The surface this binder covers on its target, a DICT domain-containing protein from Actinomycetota, is a largely nonpolar patch of strand and helix. Loops with accessible backbone border it, and an arginine and a glutamate lie to one side.

Target sequence: MRQASKSLLLEVSRHLERQAMSSTSSAVVLATFQNPRHLTPATVDRYSSLAAQAAFVGALGADMPAEPATGVRGATLEQGDPVLGEWDVAVIGPHFAGALVSRDLGDDGPDHDRRFSYVLTHDRTLAVQVACALMARV

Starting minibinder, 70 residues: MTKEEAKRLVTRKFVDYYLETGDLEEAKKRIKEVIKFVKDEGLLSKEELLKYLRQYNQNHIIEVAEEVFN

Backbone model:
Amino acid sequence: MRQASKSLLLEVSRHLERQAMSSTSSAVVLATFQNPRHLTPATVDRYSSLAAQAAFVGALGADMPAEPATGVRGATLEQGDPVLGEWDVAVIGPHFAGALVSRDLGDDGPDHDRRFSYVLTHDRTLAVQVACALMARV
Amino acid sequence: MTKEEAKRLVTRKFVDYYLETGDLEEAKKRIKEVIKFVKDEGLLSKEELLKYLRQYNQNHIIEVAEEVFN
């Protein structure tokens, strides 16, 4: 099982998000957030920009508002859903597919140094499976 | 079916079709039937559907909805 710091996985997630911002903007973007507190103003701005370009942007998490950022479809994950413990990003477009699936390891360190186990894939079949699983919750 | 359920049906099916086929034009073809169902069953007015689609920047679906409700 691979592990990385939160700061590294933030750069990975932003890389995936940037693929959705390509000039052809036909991507489906789906992301999970453990709760709305992770939707910082910077994240809200990024996701509003994604929603202006992408074919669909969904944000899932505990107590998620219906529109957590302009143009973004929010979905509340039910208590007991295993996805609640995950930080996932799936980006699917006609010429790009990628998914990050990660889980907080629950250490006591400073937030930016916290450790996550993760899988990163660019296999379209696997990335689409991640996206479908997230869409089932939307 | 409630209005909210109808709105979710249209957007959910479009994304599902797109993810399944990997082809936006095919997804647009398939969503036409769903939008026609929504129209024929009176589940949403043109204005209600378009307002929702614009809220969530669903431009591909807007194109099809305008065609169906023409």

The binder meets this patch with helix 1, helix 3 and the loop that follows. All structures and outcomes here are computational predictions, judged at the interface, and none is measured. Mutations are always in the binder, and each variant is built on and compared with the reference, the best design so far.

Q: Assume L24E and Y56W are introduced. Leu24 in helix 2 grazes target Ser26. Tyr56 in helix 3 hydrogen-bonds to the backbone of target Ala66 and lies against Glu67, Gly71, Val72 and Arg73. Is binding predicted to drop?

A: Yes, it is predicted to drop, and the variant has no reliable placement on the target. Tryptophan may be too bulky here, though the new charge could also contribute.

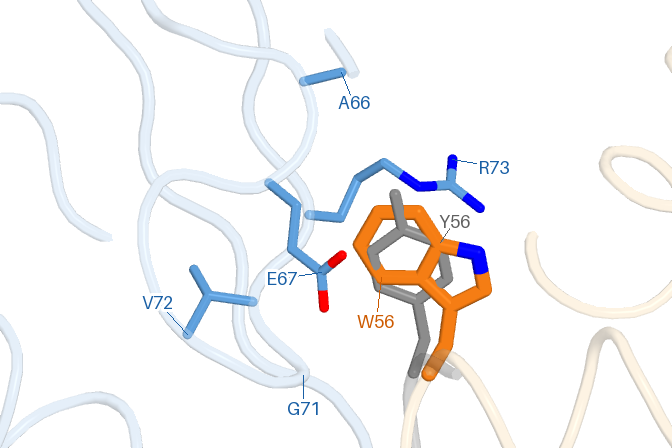
Y56W, with the old side chain gray, the new one orange, and target Ala66, Glu67, Gly71, Val72 and Arg73 blue. Dashes in these pictures mark polar contacts in a single prediction; the discussion ignores those that don't recur across predictions.

Q: Asp16 in helix 1 brushes target Met135, while binder Tyr56 rests along target Gly71 to Arg73. Up, down, or flat: predicted binding after D16G and Y56E?

A: Down. The binding mode becomes uncertain. Glycine may loosen the helix, and glutamate may be unwelcome beside target Glu67.

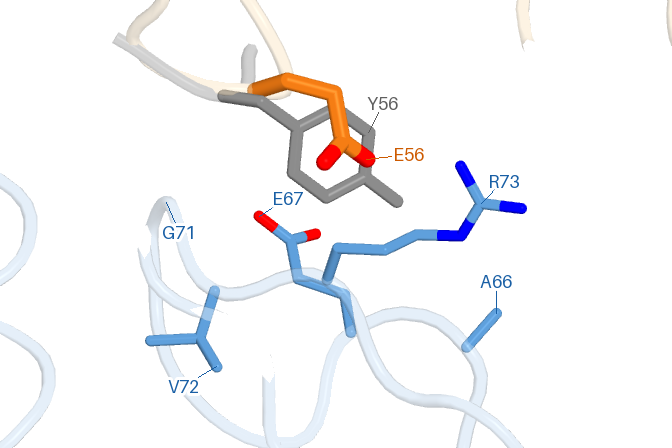
Y56E beside target Ala66, Glu67 and Gly71 to Arg73.

Q: The binder's loop residue Asn57 sits against target Ala51 and hydrogen-bonds to its backbone. What's N57I likely to do to binding, together with Y56T, which replaces the ring beside target Arg73?

A: Likely diminish it. No dependable complex emerges. Threonine covers less surface than tyrosine, and isoleucine's side chain cannot hydrogen-bond, so either could be responsible.

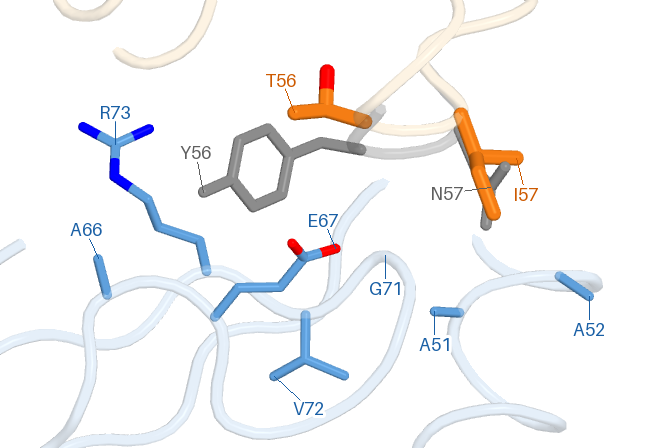
Y56T and N57I near target Ala51, Glu67 and Arg73.

Q: Lys7 in helix 1 makes no lasting contact with the target. Rank K7R against the reference: which is predicted to bind more strongly?

A: Neither; they look equivalent, and Lys7 stays. Arginine finds no consistent partner either, and keeping the same charge probably changes little.

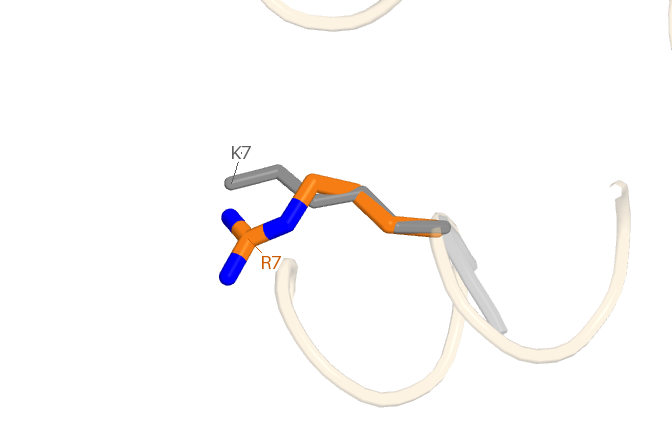
K7R, with no target residue near enough to draw.

Q: Assume Y56T is paired with Q58V. Tyr56 lies against target Val72 and its neighbours, and Gln58 in the binder's loop hydrogen-bonds to the backbone of target Ala55. Is binding predicted to drop?

A: Yes, predicted to drop, with no clear docking. Both variants carrying Y56T fare worse, which casts suspicion on the missing ring without isolating it.

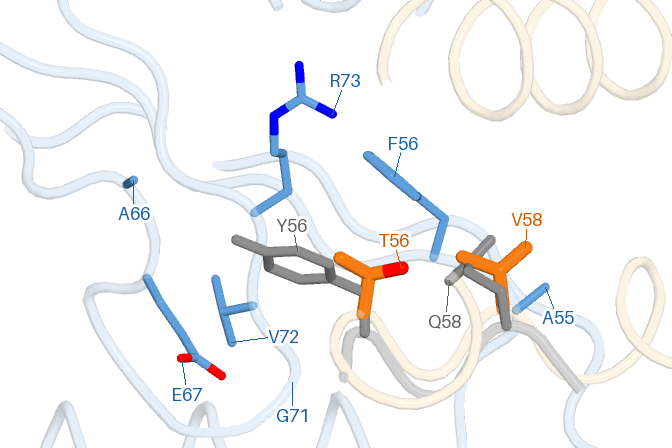
Y56T and Q58V near target Ala55, Phe56, Glu67 and Arg73.

Q: Take Gln58, with its bond to target Ala55, by itself. Up, down, or flat: predicted binding after Q58I?

A: Flat, so the reference stands. Ile58 and binder Thr11 now meet target Phe56, and binder Tyr18 reaches target Ala55. However, binder Gln55 and Tyr56 lose their packing against target Glu67 and Gly71, respectively. The new nonpolar contacts seem to offset these losses and the missing hydrogen bond.

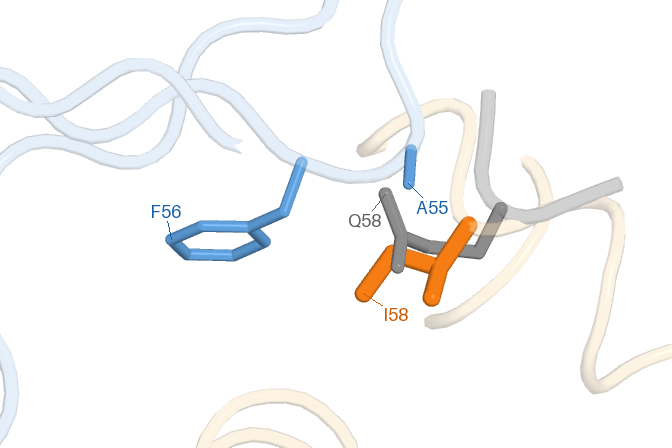
Q58I beside target Ala55 and Phe56.

Q: In helix 1, Tyr18 hydrogen-bonds to the backbone of target Ser26 and leans on Val28, while Asp16 skims target Met135. What are D16E and Y18R likely to do to binding?

A: Likely diminish it. The binder cannot be placed with confidence. D16E is the milder change, so putting a charged arginine against nonpolar target Val28 is the likelier cause.

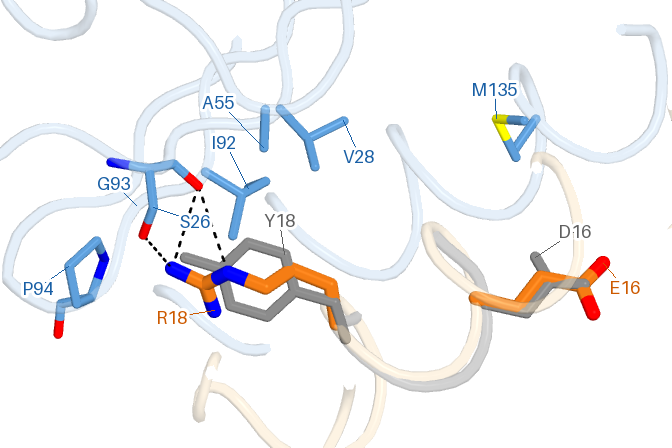
Y18R and D16E near target Ser26, Val28, Ile92 and Met135.

Q: Tyr52 in helix 3 hydrogen-bonds to target Arg73, as binder Gln58 does to target Ala55. Rank Y52F with Q58I against the reference: which is predicted to bind more strongly?

A: Neither; they look equivalent, and the pair is not kept. Phe52 rests against target Arg73 and Ile58 against target Phe56. The shifts seen with Q58I alone recur, and binder Asn57 gains contact with target Gly71. The hydroxyl of Tyr52 appears dispensable.

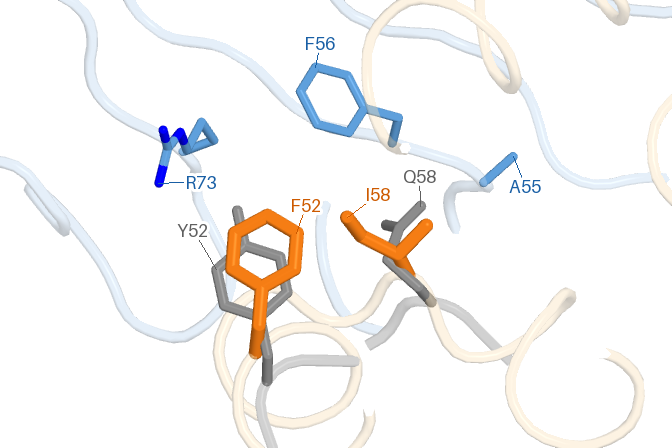
Q58I and Y52F with target Ala55, Phe56 and Arg73.

Q: Assume L19I and Y56H are introduced. Leu19 in helix 1 nestles among target Val28, Ile92, Ala131 and Cys132, and binder Tyr56 bonds to target Ala66. Is binding predicted to drop?

A: Yes, a drop is predicted, and the complex is poorly defined. Isoleucine branches nearer the backbone and may fit the pocket badly, while histidine offers a smaller, more polar ring.

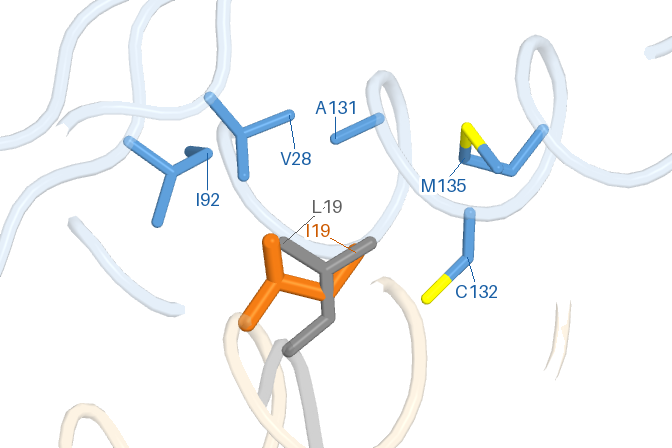
L19I among target Val28, Ile92, Ala131, Cys132 and Met135.

Q: Stay with Leu19 in its pocket and Tyr56 alongside target Arg73. Up, down, or flat: predicted binding after L19F and Y56A?

A: Down. No trustworthy arrangement appears. Phenylalanine may crowd the pocket, and alanine gives up the ring at binder position 56, but the effects cannot be separated.

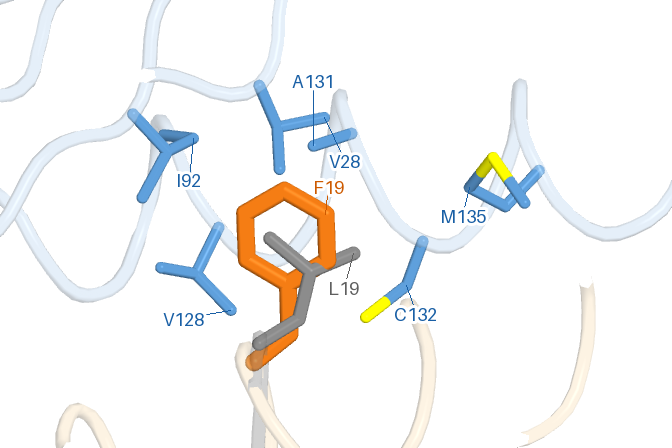
L19F, laid onto the earlier design's pose, among target Val28, Ile92, Ala131 and Cys132.

Q: What's L19F likely to do to binding when paired with N57Q, altering both the leucine against target Ile92 and the asparagine bonded to target Ala51?

A: Likely diminish it. The docking is uncertain even with Tyr56 intact. Leucine's shape may matter, although glutamine's extra length could also spoil the loop's hydrogen bond.

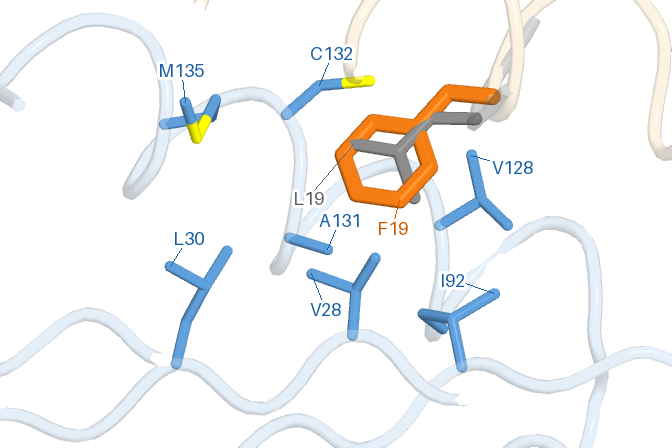
L19F among target Val28, Leu30, Ile92, Val128 and Cys132.

Q: Arg12 in helix 1 lies across target Met135, and binder Gln58 bonds to target Ala55. Rank R12Y with Q58P against the reference: which binds more strongly?

A: The reference is predicted to, and the variant's position is unresolved. Proline may distort the loop, or a rigid tyrosine may fit less well than a flexible arginine.

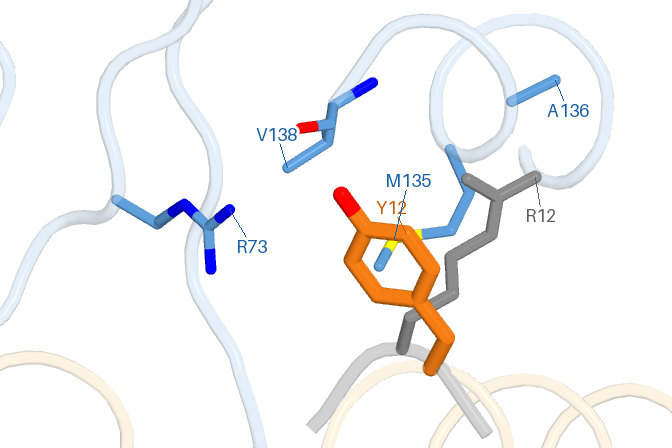
R12Y near target Arg73, Met135, Ala136 and Val138.

Q: Assume E41K is introduced. Glu41 in helix 2 has no regular partner on the target. Is binding predicted to drop?

A: No, it's predicted to rise sharply, and this variant becomes the reference. Lys41 has no regular partner either, but His60 in the binder's loop gains a hydrogen bond to the backbone of target Ser25. The contacts do not explain so large a gain; the charge reversal may act through the binder's fold or overall electrostatics.

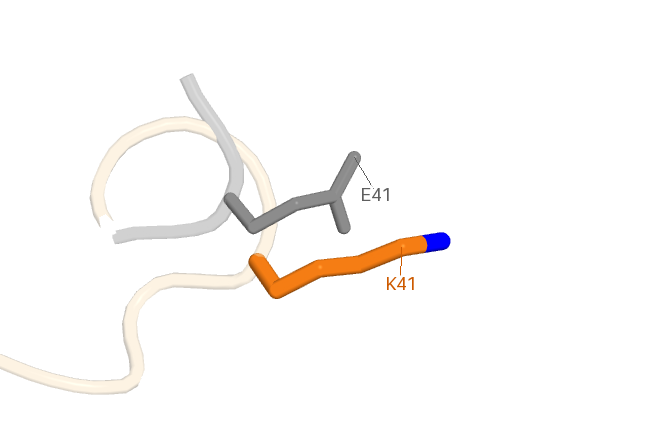
E41K, with no target residue close enough to show.

Q: Binder Leu24 now rests on target Ser26, and Tyr56 still bonds to target Ala66. Up, down, or flat: predicted binding after L24I and Y56F?

A: Up, and both join the reference. Phe56 gives up the hydrogen bond but stays against target Glu67, Gly71, Val72 and Arg73. Ile24 only grazes target Ser26 and Ala55, and binder Leu19 loses contact with target Val28. The ring seems to matter more than its hydroxyl, though neither mutation can be credited alone.

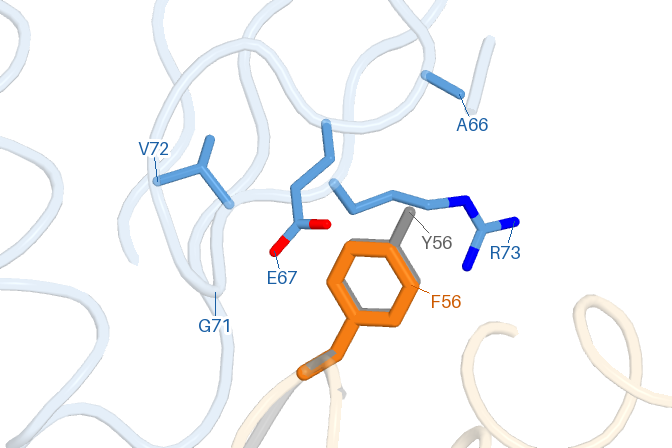
Y56F beside target Ala66, Glu67 and Gly71 to Arg73.

Q: Binder Asp16 just reaches target Met135, and Tyr52 hydrogen-bonds to target Arg73. What are D16N and Y52F likely to do to binding?

A: Likely enhance it, so both are carried forward. Asn16 remains at the fringe of target Met135, and Phe52 lies against target Arg73. Y52F brings no gain in its earlier pairing, so removing a charge near nonpolar surface may be what helps, but the backgrounds differ.

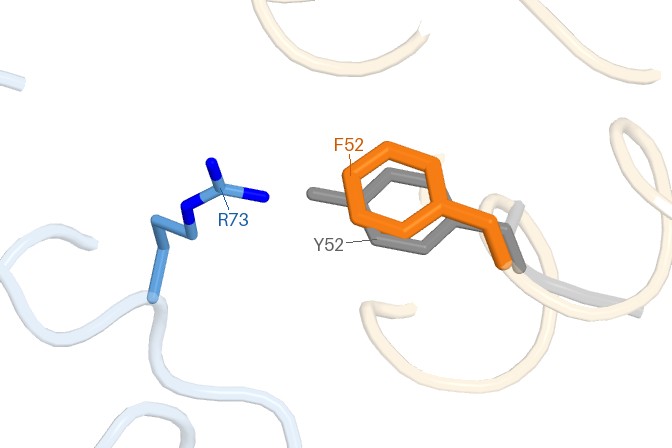
Y52F next to target Arg73.

Q: Binder Tyr18 bonds to target Ser26 and covers both it and Val28, while Phe52 meets target Arg73. Rank Y18T with F52W against the reference: which binds more strongly?

A: The reference, by prediction. Trp52 keeps the contact with target Arg73, but Thr18 retains only target Val28, and binder Gln55 loses its packing against target Glu67. Threonine is probably too short to replace tyrosine's reach to target Ser26.

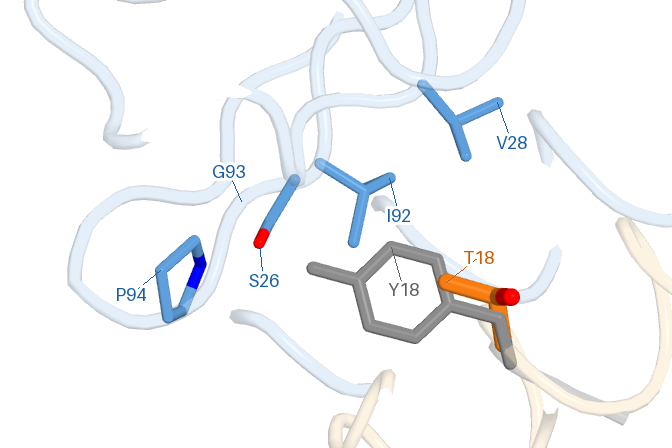
Y18T near target Ser26, Val28 and Ile92 to Pro94.

Q: Assume F52W and Q58I are introduced, replacing the ring on target Arg73 and the glutamine bonded to target Ala55. Is binding predicted to drop?

A: No, it's predicted to rise, and both enter the reference. Trp52 lies on target Arg73, Ile58 meets target Phe56, and binder Arg12 gains a hydrogen bond to the backbone of target Met135. Binder Gln55 and Phe56 lose packing against target Glu67 and Gly71, respectively. Since Q58I alone is neutral in the starting design, the gain may come from the broader ring or from the combination.

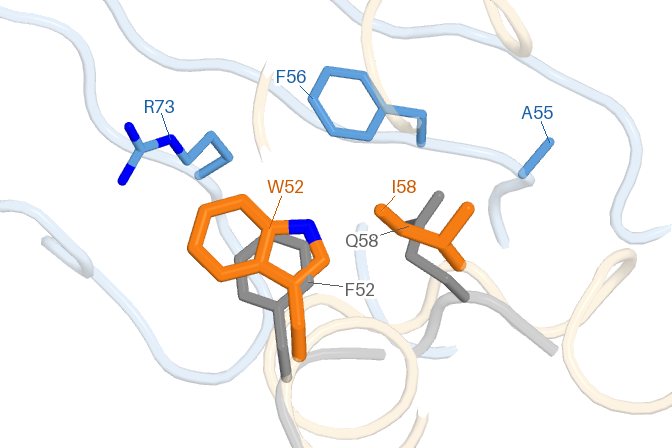
Q58I and F52W with target Ala55, Phe56 and Arg73.

Q: In the binder's loop, Asn57 bonds to target Ala51 and Ile58 touches target Phe56. Up, down, or flat: predicted binding after N57A and I58S?

A: Down. Ala57 merely brushes target Ala55, and Ser58 settles against that same residue. Binder Thr11 and His60 lose target Phe56 and Ala55, respectively, although binder Gln55 regains its packing with target Glu67. The shorter side chains probably sacrifice both a polar anchor and nonpolar cover.

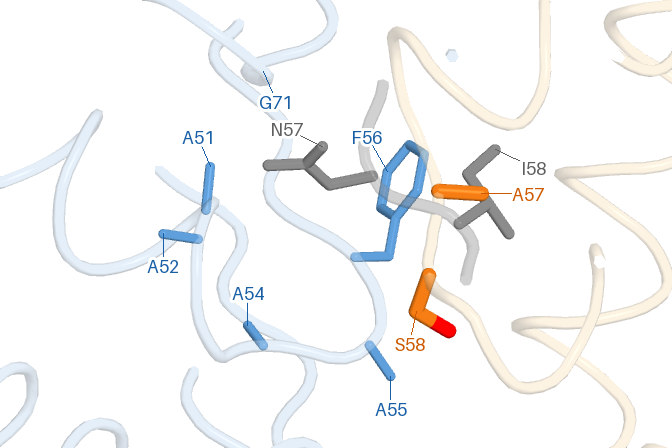
N57A and I58S near target Ala51, Ala55 and Phe56.

The best design overall carries D16N, L24I, E41K, Y52W, Y56F and Q58I. Its modelled interface is confident, and it is predicted to bind far better than the start.

Final sequence: MTKEEAKRLVTRKFVNYYLETGDIEEAKKRIKEVIKFVKDKGLLSKEELLKWLRQFNINHIIEVAEEVFN

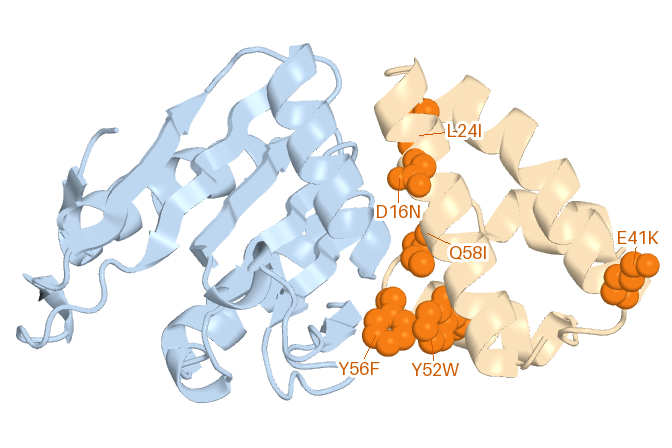
The final complex, with the target pale blue, the binder pale orange and side chains that differ from the start as orange spheres.

What does this target want? On binder helix 1, the predictions favor nonpolar cover: Val15 over target Val28, Phe56 and Met135, and Leu19 among target Val28, Ile92, Ala131 and Cys132. Around that centre they favor hydrogen bonds to the target's backbone, from binder Tyr18 to Ser26, Asn57 to Ala51, His60 to Ser25, and Arg8 and Arg12 to the target's C-terminal end.

On helix 3 they favor aromatic rings against target Arg73, with tryptophan at 52 and phenylalanine at 56 in the best combination, and neither position needs a hydroxyl. Isoleucine at binder position 58 suits target Phe56 in that setting. Lysine at binder position 41 gives the one large predicted gain, despite making no consistent contact.

The predictions disfavor variants that shrink or charge binder Tyr18, replace Leu19 or Asn57, or put any tested residue besides tyrosine or phenylalanine at 56. Each of those warnings rests on paired mutations, so the cost of any single change remains an inference.